The starting design was a 119-residue nanobody (VHH) directed at a bacterial 8-oxo-dGTP diphosphatase. All structures and binding outcomes described here were computer predictions rather than measurements.

Target sequence: MASKRPTWIPVVTAMIRKGDHVLVGKRPEGHTLAGQWEFPGGKIEIGESPEEALARELQEELGIEAEVGEIQLACTHSYPEVGILLVFFEVRFWKGEPKPVHHTELKWILPEELAKIEIPEANRRLLPKIMELLS

Starting design: QVQLQESGGGLVQAGGSLRLSCAASGSISSFYTMGWYRQAPGKEREFVAAIYSDGTTKYRDSVKGRFTISRDNAKNTVYLQMNSLKPEDTAVYYCAAYLFDKKYVVPYWGQGTQVTVSS

Computed backbone of the complex, before any changes:
Amino acid sequence: MASKRPTWIPVVTAMIRKGDHVLVGKRPEGHTLAGQWEFPGGKIEIGESPEEALARELQEELGIEAEVGEIQLACTHSYPEVGILLVFFEVRFWKGEPKPVHHTELKWILPEELAKIEIPEANRRLLPKIMELLS
Amino acid sequence: QVQLQESGGGLVQAGGSLRLSCAASGSISSFYTMGWYRQAPGKEREFVAAIYSDGTTKYRDSVKGRFTISRDNAKNTVYLQMNSLKPEDTAVYYCAAYLFDKKYVVPYWGQGTQVTVSS
Repeated sequence: MASKRPTWIPVVTAMIRKGDHVLVGKRPEGHTLAGQWEFPGGKIEIGESPEEALARELQEELGIEAEVGEIQLACTHSYPEVGILLVFFEVRFWKGEPKPVHHTELKWILPEELAKIEIPEANRRLLPKIMELLS
Repeated sequence: QVQLQESGGGLVQAGGSLRLSCAASGSISSFYTMGWYRQAPGKEREFVAAIYSDGTTKYRDSVKGRFTISRDNAKNTVYLQMNSLKPEDTAVYYCAAYLFDKKYVVPYWGQGTQVTVSS
């Protein structure tokens, strides 16, 4: 009965907050789930801390130098042969102005608006917890 | 946006062989893993075989030594070679693929192909 263990892919994401609003980006054409809205972030690479990975991703995706804050949530998304370990960080301070370097559009939204826009199914399942954290 | 199409199913006598194919509409080198599942009437869908992006493979114990999963990146196709087939292998076989794209795994499934093994 022994089999290869499923692989877990570590992903960091940012709740970038300005006042009551949080930043979301629209996934670009040519990627999976194109046109859906997401929190910025990406995979942790070998040799990075979670905070280093998130700072790198925010520079790449938005062109900002972010001060990575506290972990807000850690969770998993599981599929039969692969899993995602997902870690959300709060980001309240940064240098620069967020620009859609990766995304087709950026939007500052109120937390309640997350329920009204198209987001990846994995995030929709987390929506009650995400909205609680942003409240 | 990604479509998977299985082919190669059919009727075969016990002890025979079949080769299933799963053609993808996009490059399969971008999939984290691809694999095969099967479902017999009245039973739950079960894992058969998987091939990972690093080339490693995984098999259900009951098919080890009889089934071989492989892929051809140039043809965007994953294969399941099924040898020494048994009536118990009768099922609809589904191709599955898992794409990792930055933050998300997105599962894709084919429509299935029937394999019937007569005694």

Residues are numbered sequentially along each chain, not by an antibody scheme. The binder's CDR3 made most of the contacts, placing D101 against the target loop around R27, and K102 and K103 among target glutamates. Binder F100, Y104 and V105 lay on largely nonpolar surfaces nearby. CDR1 and CDR2 met the target's N-terminal stretch and, with two framework residues, the segment from Y79 to V82.

## Trial 1: K103Q

Binder K103 formed salt bridges with target E38 and E61, but also sat near the positive target R27. With glutamine there, predicted affinity rose, and the variant became the current lead. Q103 lay against target V11 and G41 and hydrogen-bonded to the F39 backbone. That bond and relief from charge repulsion may have offset the lost salt bridges in this design.

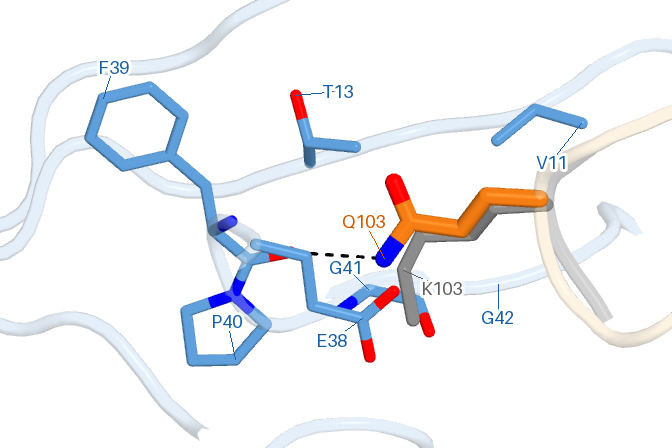
K103Q, with the old side chain gray, the new one orange, and target residues including V11, E38, F39 and G41 blue. Throughout, dashed lines are the polar contacts of just the one model drawn; the text counts only contacts that most of the models share.

## Trial 2: V105W

Tryptophan replaced binder V105, which rested on target Y79, V82 and I84 and made a backbone hydrogen bond to Y79. The variant ranked far worse and could not be placed reliably on the target. The broad double ring was perhaps too bulky for this patch.

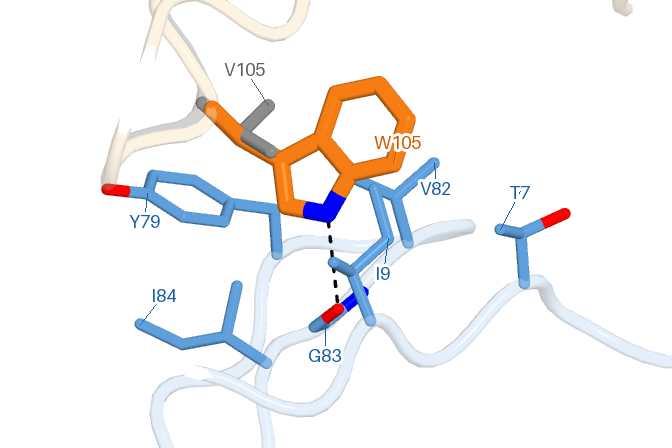
V105W beside target Y79, V82 and I84.

## Trial 3: Y52I and V105L

These substitutions changed binder Y52, hydrogen-bonded to target E81, and binder V105 on its hydrophobic patch. Predicted affinity stayed about level, and neither was kept. I52 only grazed the target, while L105 lost the backbone bond but added target I9 to its neighbours. A loss and a gain may have cancelled, or both changes may have been neutral.

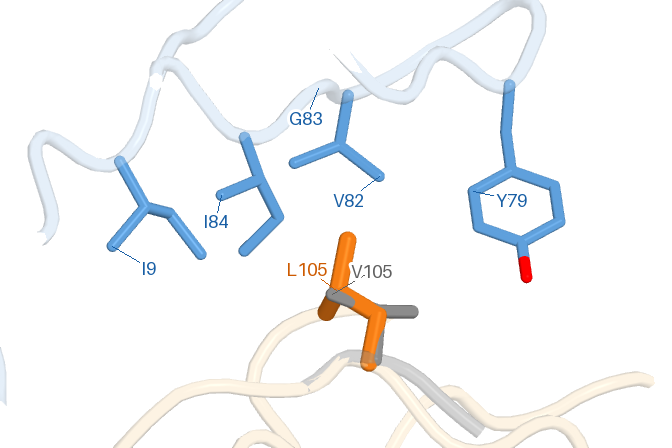
V105L with target I9, Y79, V82 and I84.

## Trial 4: Q103N

Binder Q103, which reached target V11, G41 and the F39 backbone, was shortened to asparagine. This design was predicted to bind worse. N103 still touched target V11, but left G41 and hydrogen-bonded to R27 instead of F39. With one methylene fewer, the amide probably could not reach its former partner.

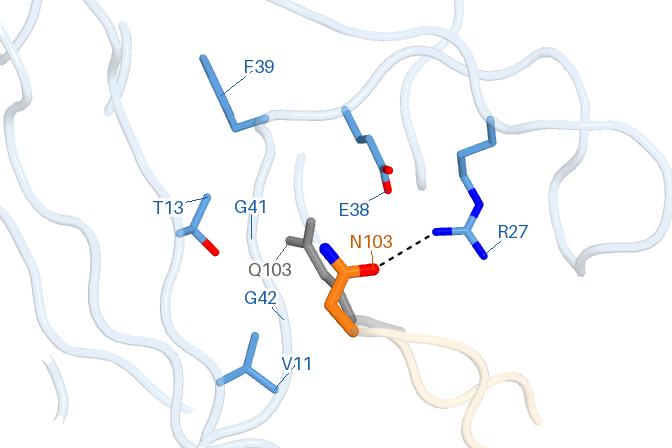
Q103N among target V11, R27, F39 and G41.

## Trial 5: T56S and K58Y

Before these CDR2 substitutions, binder T56 touched target K4, and binder K58 formed a salt bridge with target E81. The modelled interface improved, and both entered the current lead. S56 had no lasting contact, Y58 lay against target K4, and binder Y37 now met target E81. An aromatic ring may suit the long aliphatic stem of target K4, though neither substitution was tested alone.

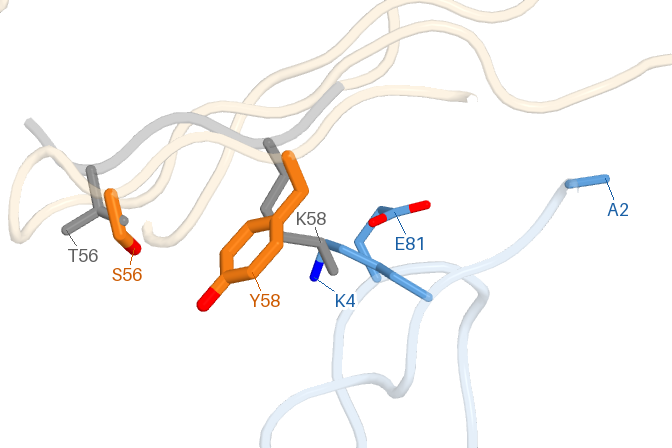
T56S and K58Y near target A2, K4 and E81.

## Trial 6: Q103K

Lysine was restored in place of binder Q103, which touched target V11 and G41 and hydrogen-bonded to T13 and the F39 backbone. The ranking hardly moved, so glutamine stayed. K103 regained salt bridges to target E38 and E61, along with its closeness to R27. Attraction and repulsion seemed to balance here, suggesting that glutamine's earlier advantage depended on the surrounding design.

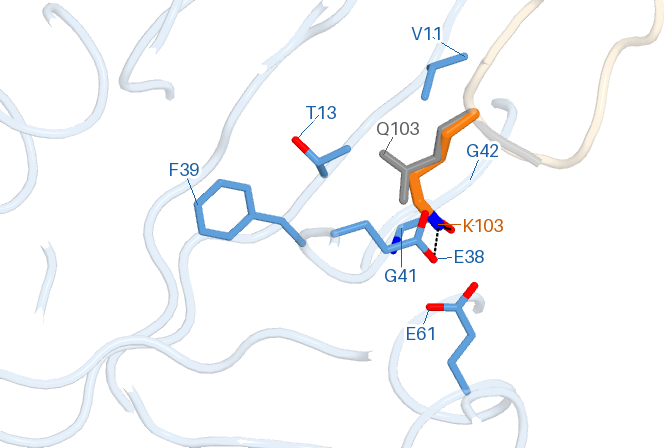
Q103K with target V11, E38, G41 and E61.

## Trial 7: D101L and Y104F

This pair removed polar groups from two binder residues. D101 had a salt bridge to target R27 and hydrogen bonds to H31 and T32; Y104 lay among target R27, L33, E38 and P120 and hydrogen-bonded to N123. Predicted affinity fell sharply. L101 touched only target L33, and F104 only target A122 and N123. Losing the polar bonds was the likely cause, but the cost could not be divided between the substitutions.

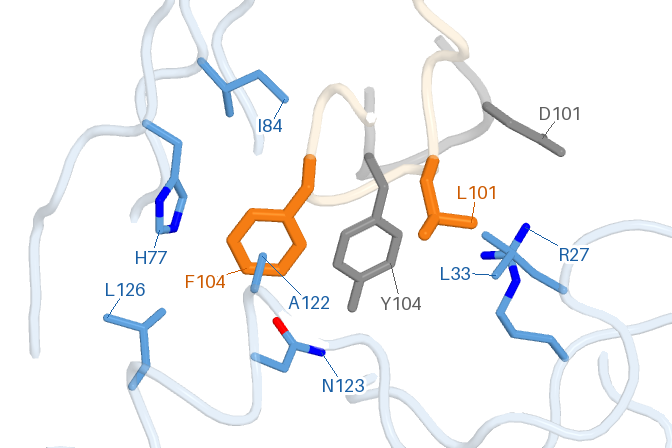
D101L and Y104F with target R27, L33, A122 and N123.

## Trial 8: Y52R

Arginine replaced binder Y52, which rested against target K4 and E81 and hydrogen-bonded to the E81 backbone. The predicted effect was negative. R52 touched only target T7, and binder Y37 and Y98 also lost contact with target E81. The tyrosine ring may have organised this corner in a way that a flexible, charged chain could not.

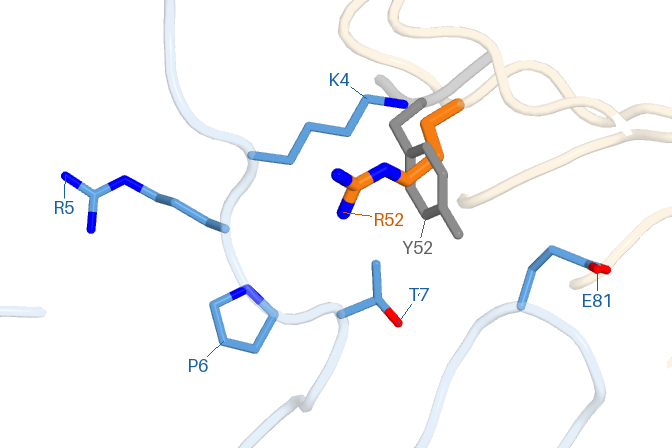
Y52R near target K4, T7 and E81.

## Trial 9: V105Y

Binder V105, still on target Y79, V82 and I84, became tyrosine. The variant ranked about level with the current lead and was not adopted. Y105 kept those neighbours and hydrogen-bonded to target E81, but its backbone bond to target Y79 disappeared, and binder Y98 lost some packing. A single ring apparently fitted, with gains and losses evening out.

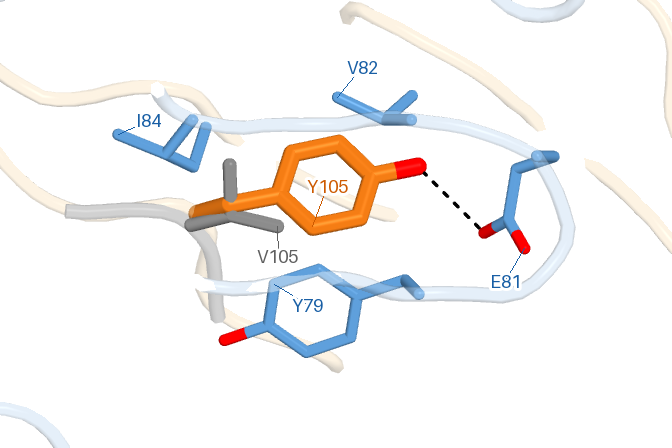
V105Y against target Y79, E81, V82 and I84.

## Trial 10: D101H

Histidine took the place of binder D101, the partner of target R27, H31 and T32. The design was predicted to bind far worse, and no dependable bound arrangement emerged. A larger, mostly neutral ring presumably could not stand in for a carboxylate next to arginine.

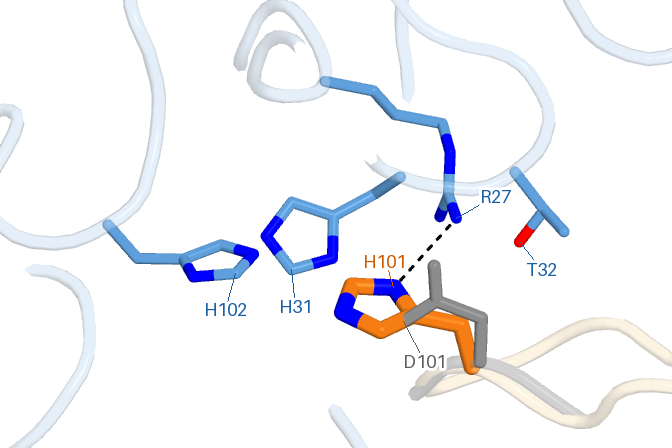
D101H beside target R27, H31 and T32.

## Trial 11: T33K and Y98N

Lysine replaced binder T33, which only brushed target E81, and asparagine replaced binder Y98, which covered target Y79 through V82. The pair ranked far worse. The modelled complex was too uncertain for its contacts to explain why. Crowding by lysine or loss of nonpolar surface at binder position 98 could each have contributed.

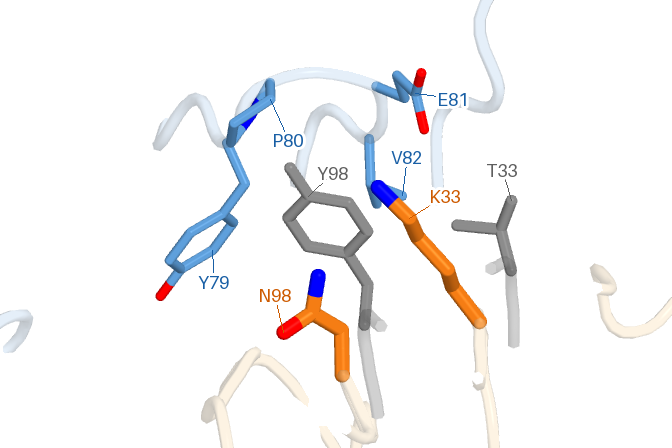
T33K and Y98N with target Y79, P80, E81 and V82.

## Trial 12: D101Y

Binder D101, with its bonds to target R27, H31 and T32, was exchanged for tyrosine. Predicted affinity dropped steeply, leaving the binder's position unresolved. Tyrosine can form hydrogen bonds, but it lacks the negative charge and was probably too large for the site.

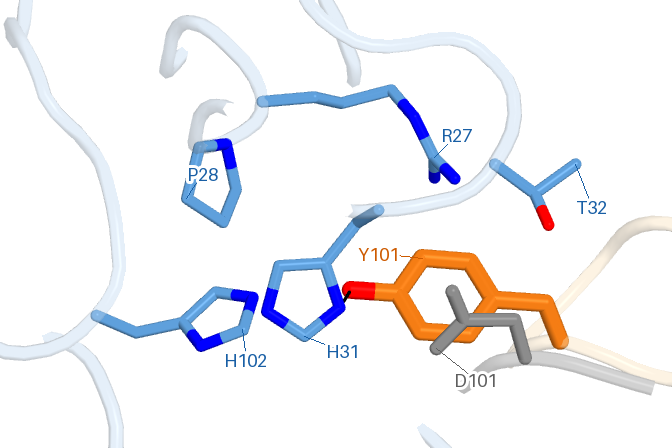
D101Y near target R27, P28, H31 and T32.

## Trial 13: F100W

Binder F100, seated on target I9, V11, K43 and I84, was enlarged to tryptophan. The modelled interface deteriorated. W100 retained only target I9 and K43, and neighbouring binder D101 lost its backbone hydrogen bond to target R27. The larger ring may have sat less deeply and nudged the loop aside.

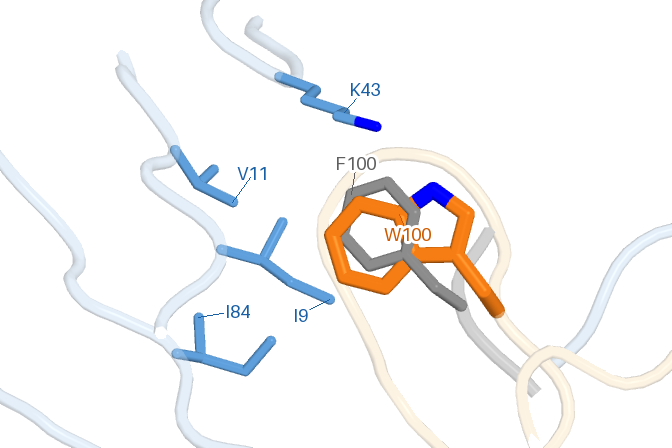
F100W with target I9, V11, K43 and I84.

## Trial 14: Y104K

Lysine replaced binder Y104, which contacted target R27, L33, E38 and P120 and hydrogen-bonded to N123. The predicted effect was strongly negative, with no trustworthy placement of the binder. Likely reasons were the loss of the ring's broad surface and a new positive charge near target R27.

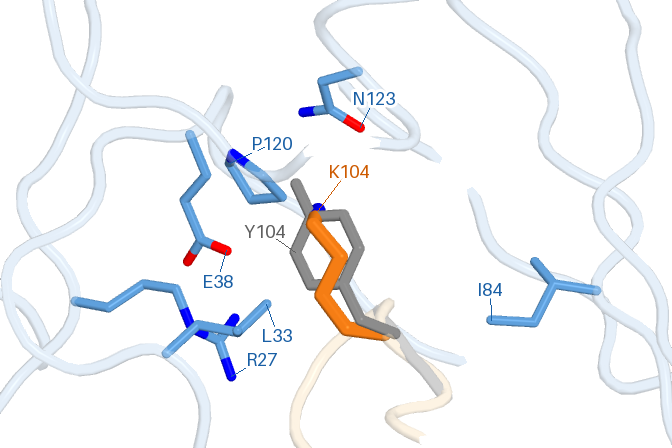
Y104K among target R27, L33, E38, P120 and N123.

## Trial 15: D101E and P107V

Binder D101, bonded to target R27, H31 and T32, was lengthened to glutamate, while binder P107, on target Y79, became valine. Together they ranked worse. E101 held on to target H31 and T32 but lost both the salt bridge and the backbone bond to R27; V107 still touched target Y79. The longer acid may have been a poor geometric match, though removing proline could also have loosened the loop.

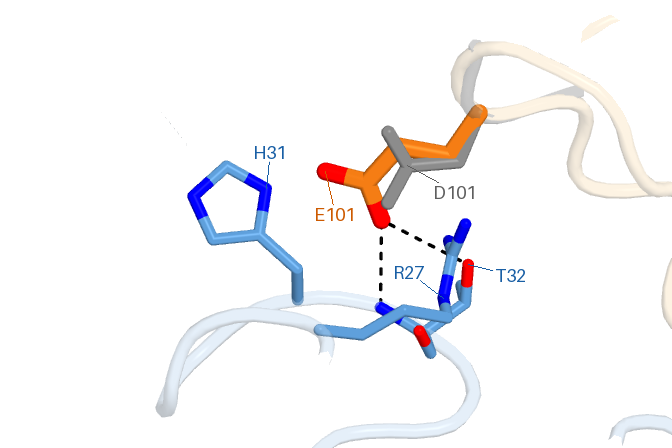
D101E beside target R27, H31 and T32.

## Trial 16: Y98L

Leucine replaced binder Y98, which lay across target Y79, P80, E81 and V82. Predicted affinity rose substantially, making this the current lead. L98 touched only target Y79 and E81, while binder T33 and Y58 settled against that glutamate; hydrogen bonds to target T7 and T13 were lost elsewhere. A smaller hydrophobic residue may have let its neighbours close in, but the contacts did not explain so large a gain.

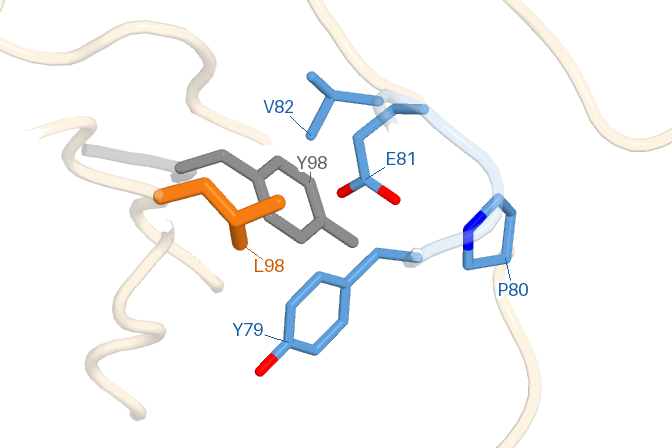
Y98L against target Y79, P80, E81 and V82.

## Trial 17: Y52R and V105M

These substitutions altered binder Y52, against target K4 and E81, and binder V105, against target Y79, V82 and I84. The combination was predicted to bind worse. M105 kept valine's neighbours, whereas R52 traded tyrosine's contacts for a hydrogen bond to target T7. Since Y52R alone had also ranked worse, arginine was the likelier cause.

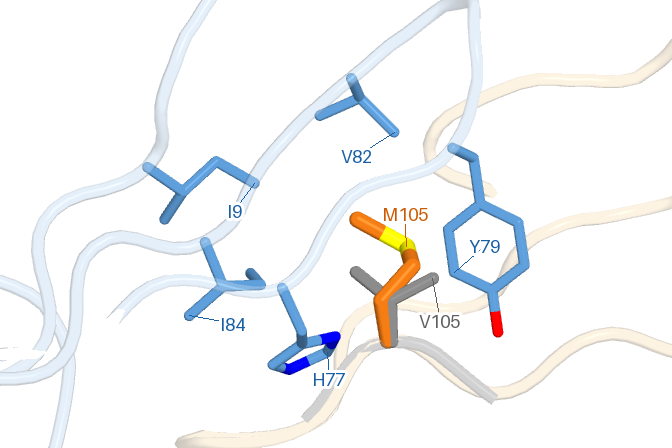
V105M with target Y79, V82 and I84.

## Trial 18: D101G

Changing binder D101 to glycine removed the side chain that engaged target R27, H31 and T32. The modelled interface deteriorated severely. G101 made only glancing contact with target R27, and the position's hydrogen bonds were gone. Glycine adds no bulk, so the result suggested that aspartate's own interactions mattered, although extra flexibility may have contributed.

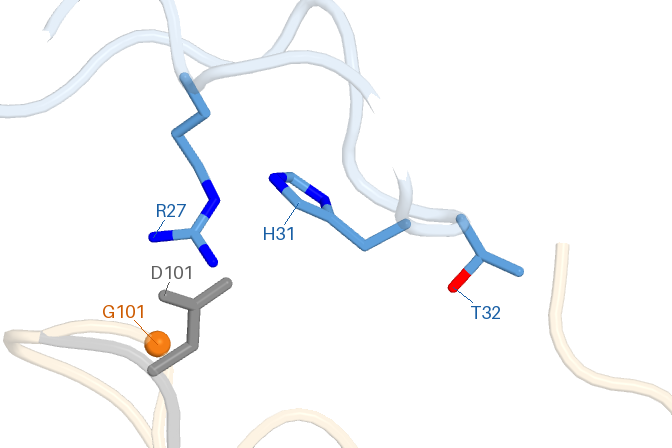
D101G near target R27, H31 and T32.

## The final design and what the target wants

The best design came from trial 16 and carried T56S, K58Y, Y98L and K103Q. It ranked far better than the start, and its interface was modelled with confidence.

Final design: QVQLQESGGGLVQAGGSLRLSCAASGSISSFYTMGWYRQAPGKEREFVAAIYSDGSTYYRDSVKGRFTISRDNAKNTVYLQMNSLKPEDTAVYYCAALLFDKQYVVPYWGQGTQVTVSS

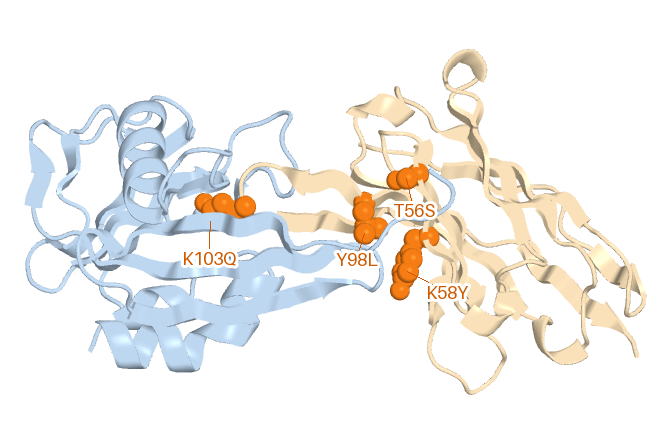
The final complex, with the target pale blue, the binder pale orange, and the side chains changed by T56S, K58Y, Y98L and K103Q as orange spheres.

The predictions favored a CDR3 that combined a precisely placed acid with well-fitted aromatic rings. Binder position 101 called for aspartate, short and negative, facing target R27, H31 and T32; every design that replaced it ranked worse. On the binder, phenylalanine at 100 suited the surface around target I9 and V11, and tyrosine at 104 supplied both packing and a hydrogen bond to target N123. Position 103 preferred a long polar side chain, with glutamine ahead of asparagine and either ahead of or level with lysine.

Around target Y79 to V82, the predictions favored a compact hydrophobic leucine at binder position 98, tyrosine at 52, and the pairing of serine at 56 with tyrosine at 58. Binder position 105 was more permissive, though nothing tried there beat valine. The binder changes to avoid were tryptophan at 100 or 105, arginine at 52, lysine at 104, and T33K combined with Y98N. Overall, the modelled interface rewarded fit more reliably than added bulk or positive charge near the target's glutamates.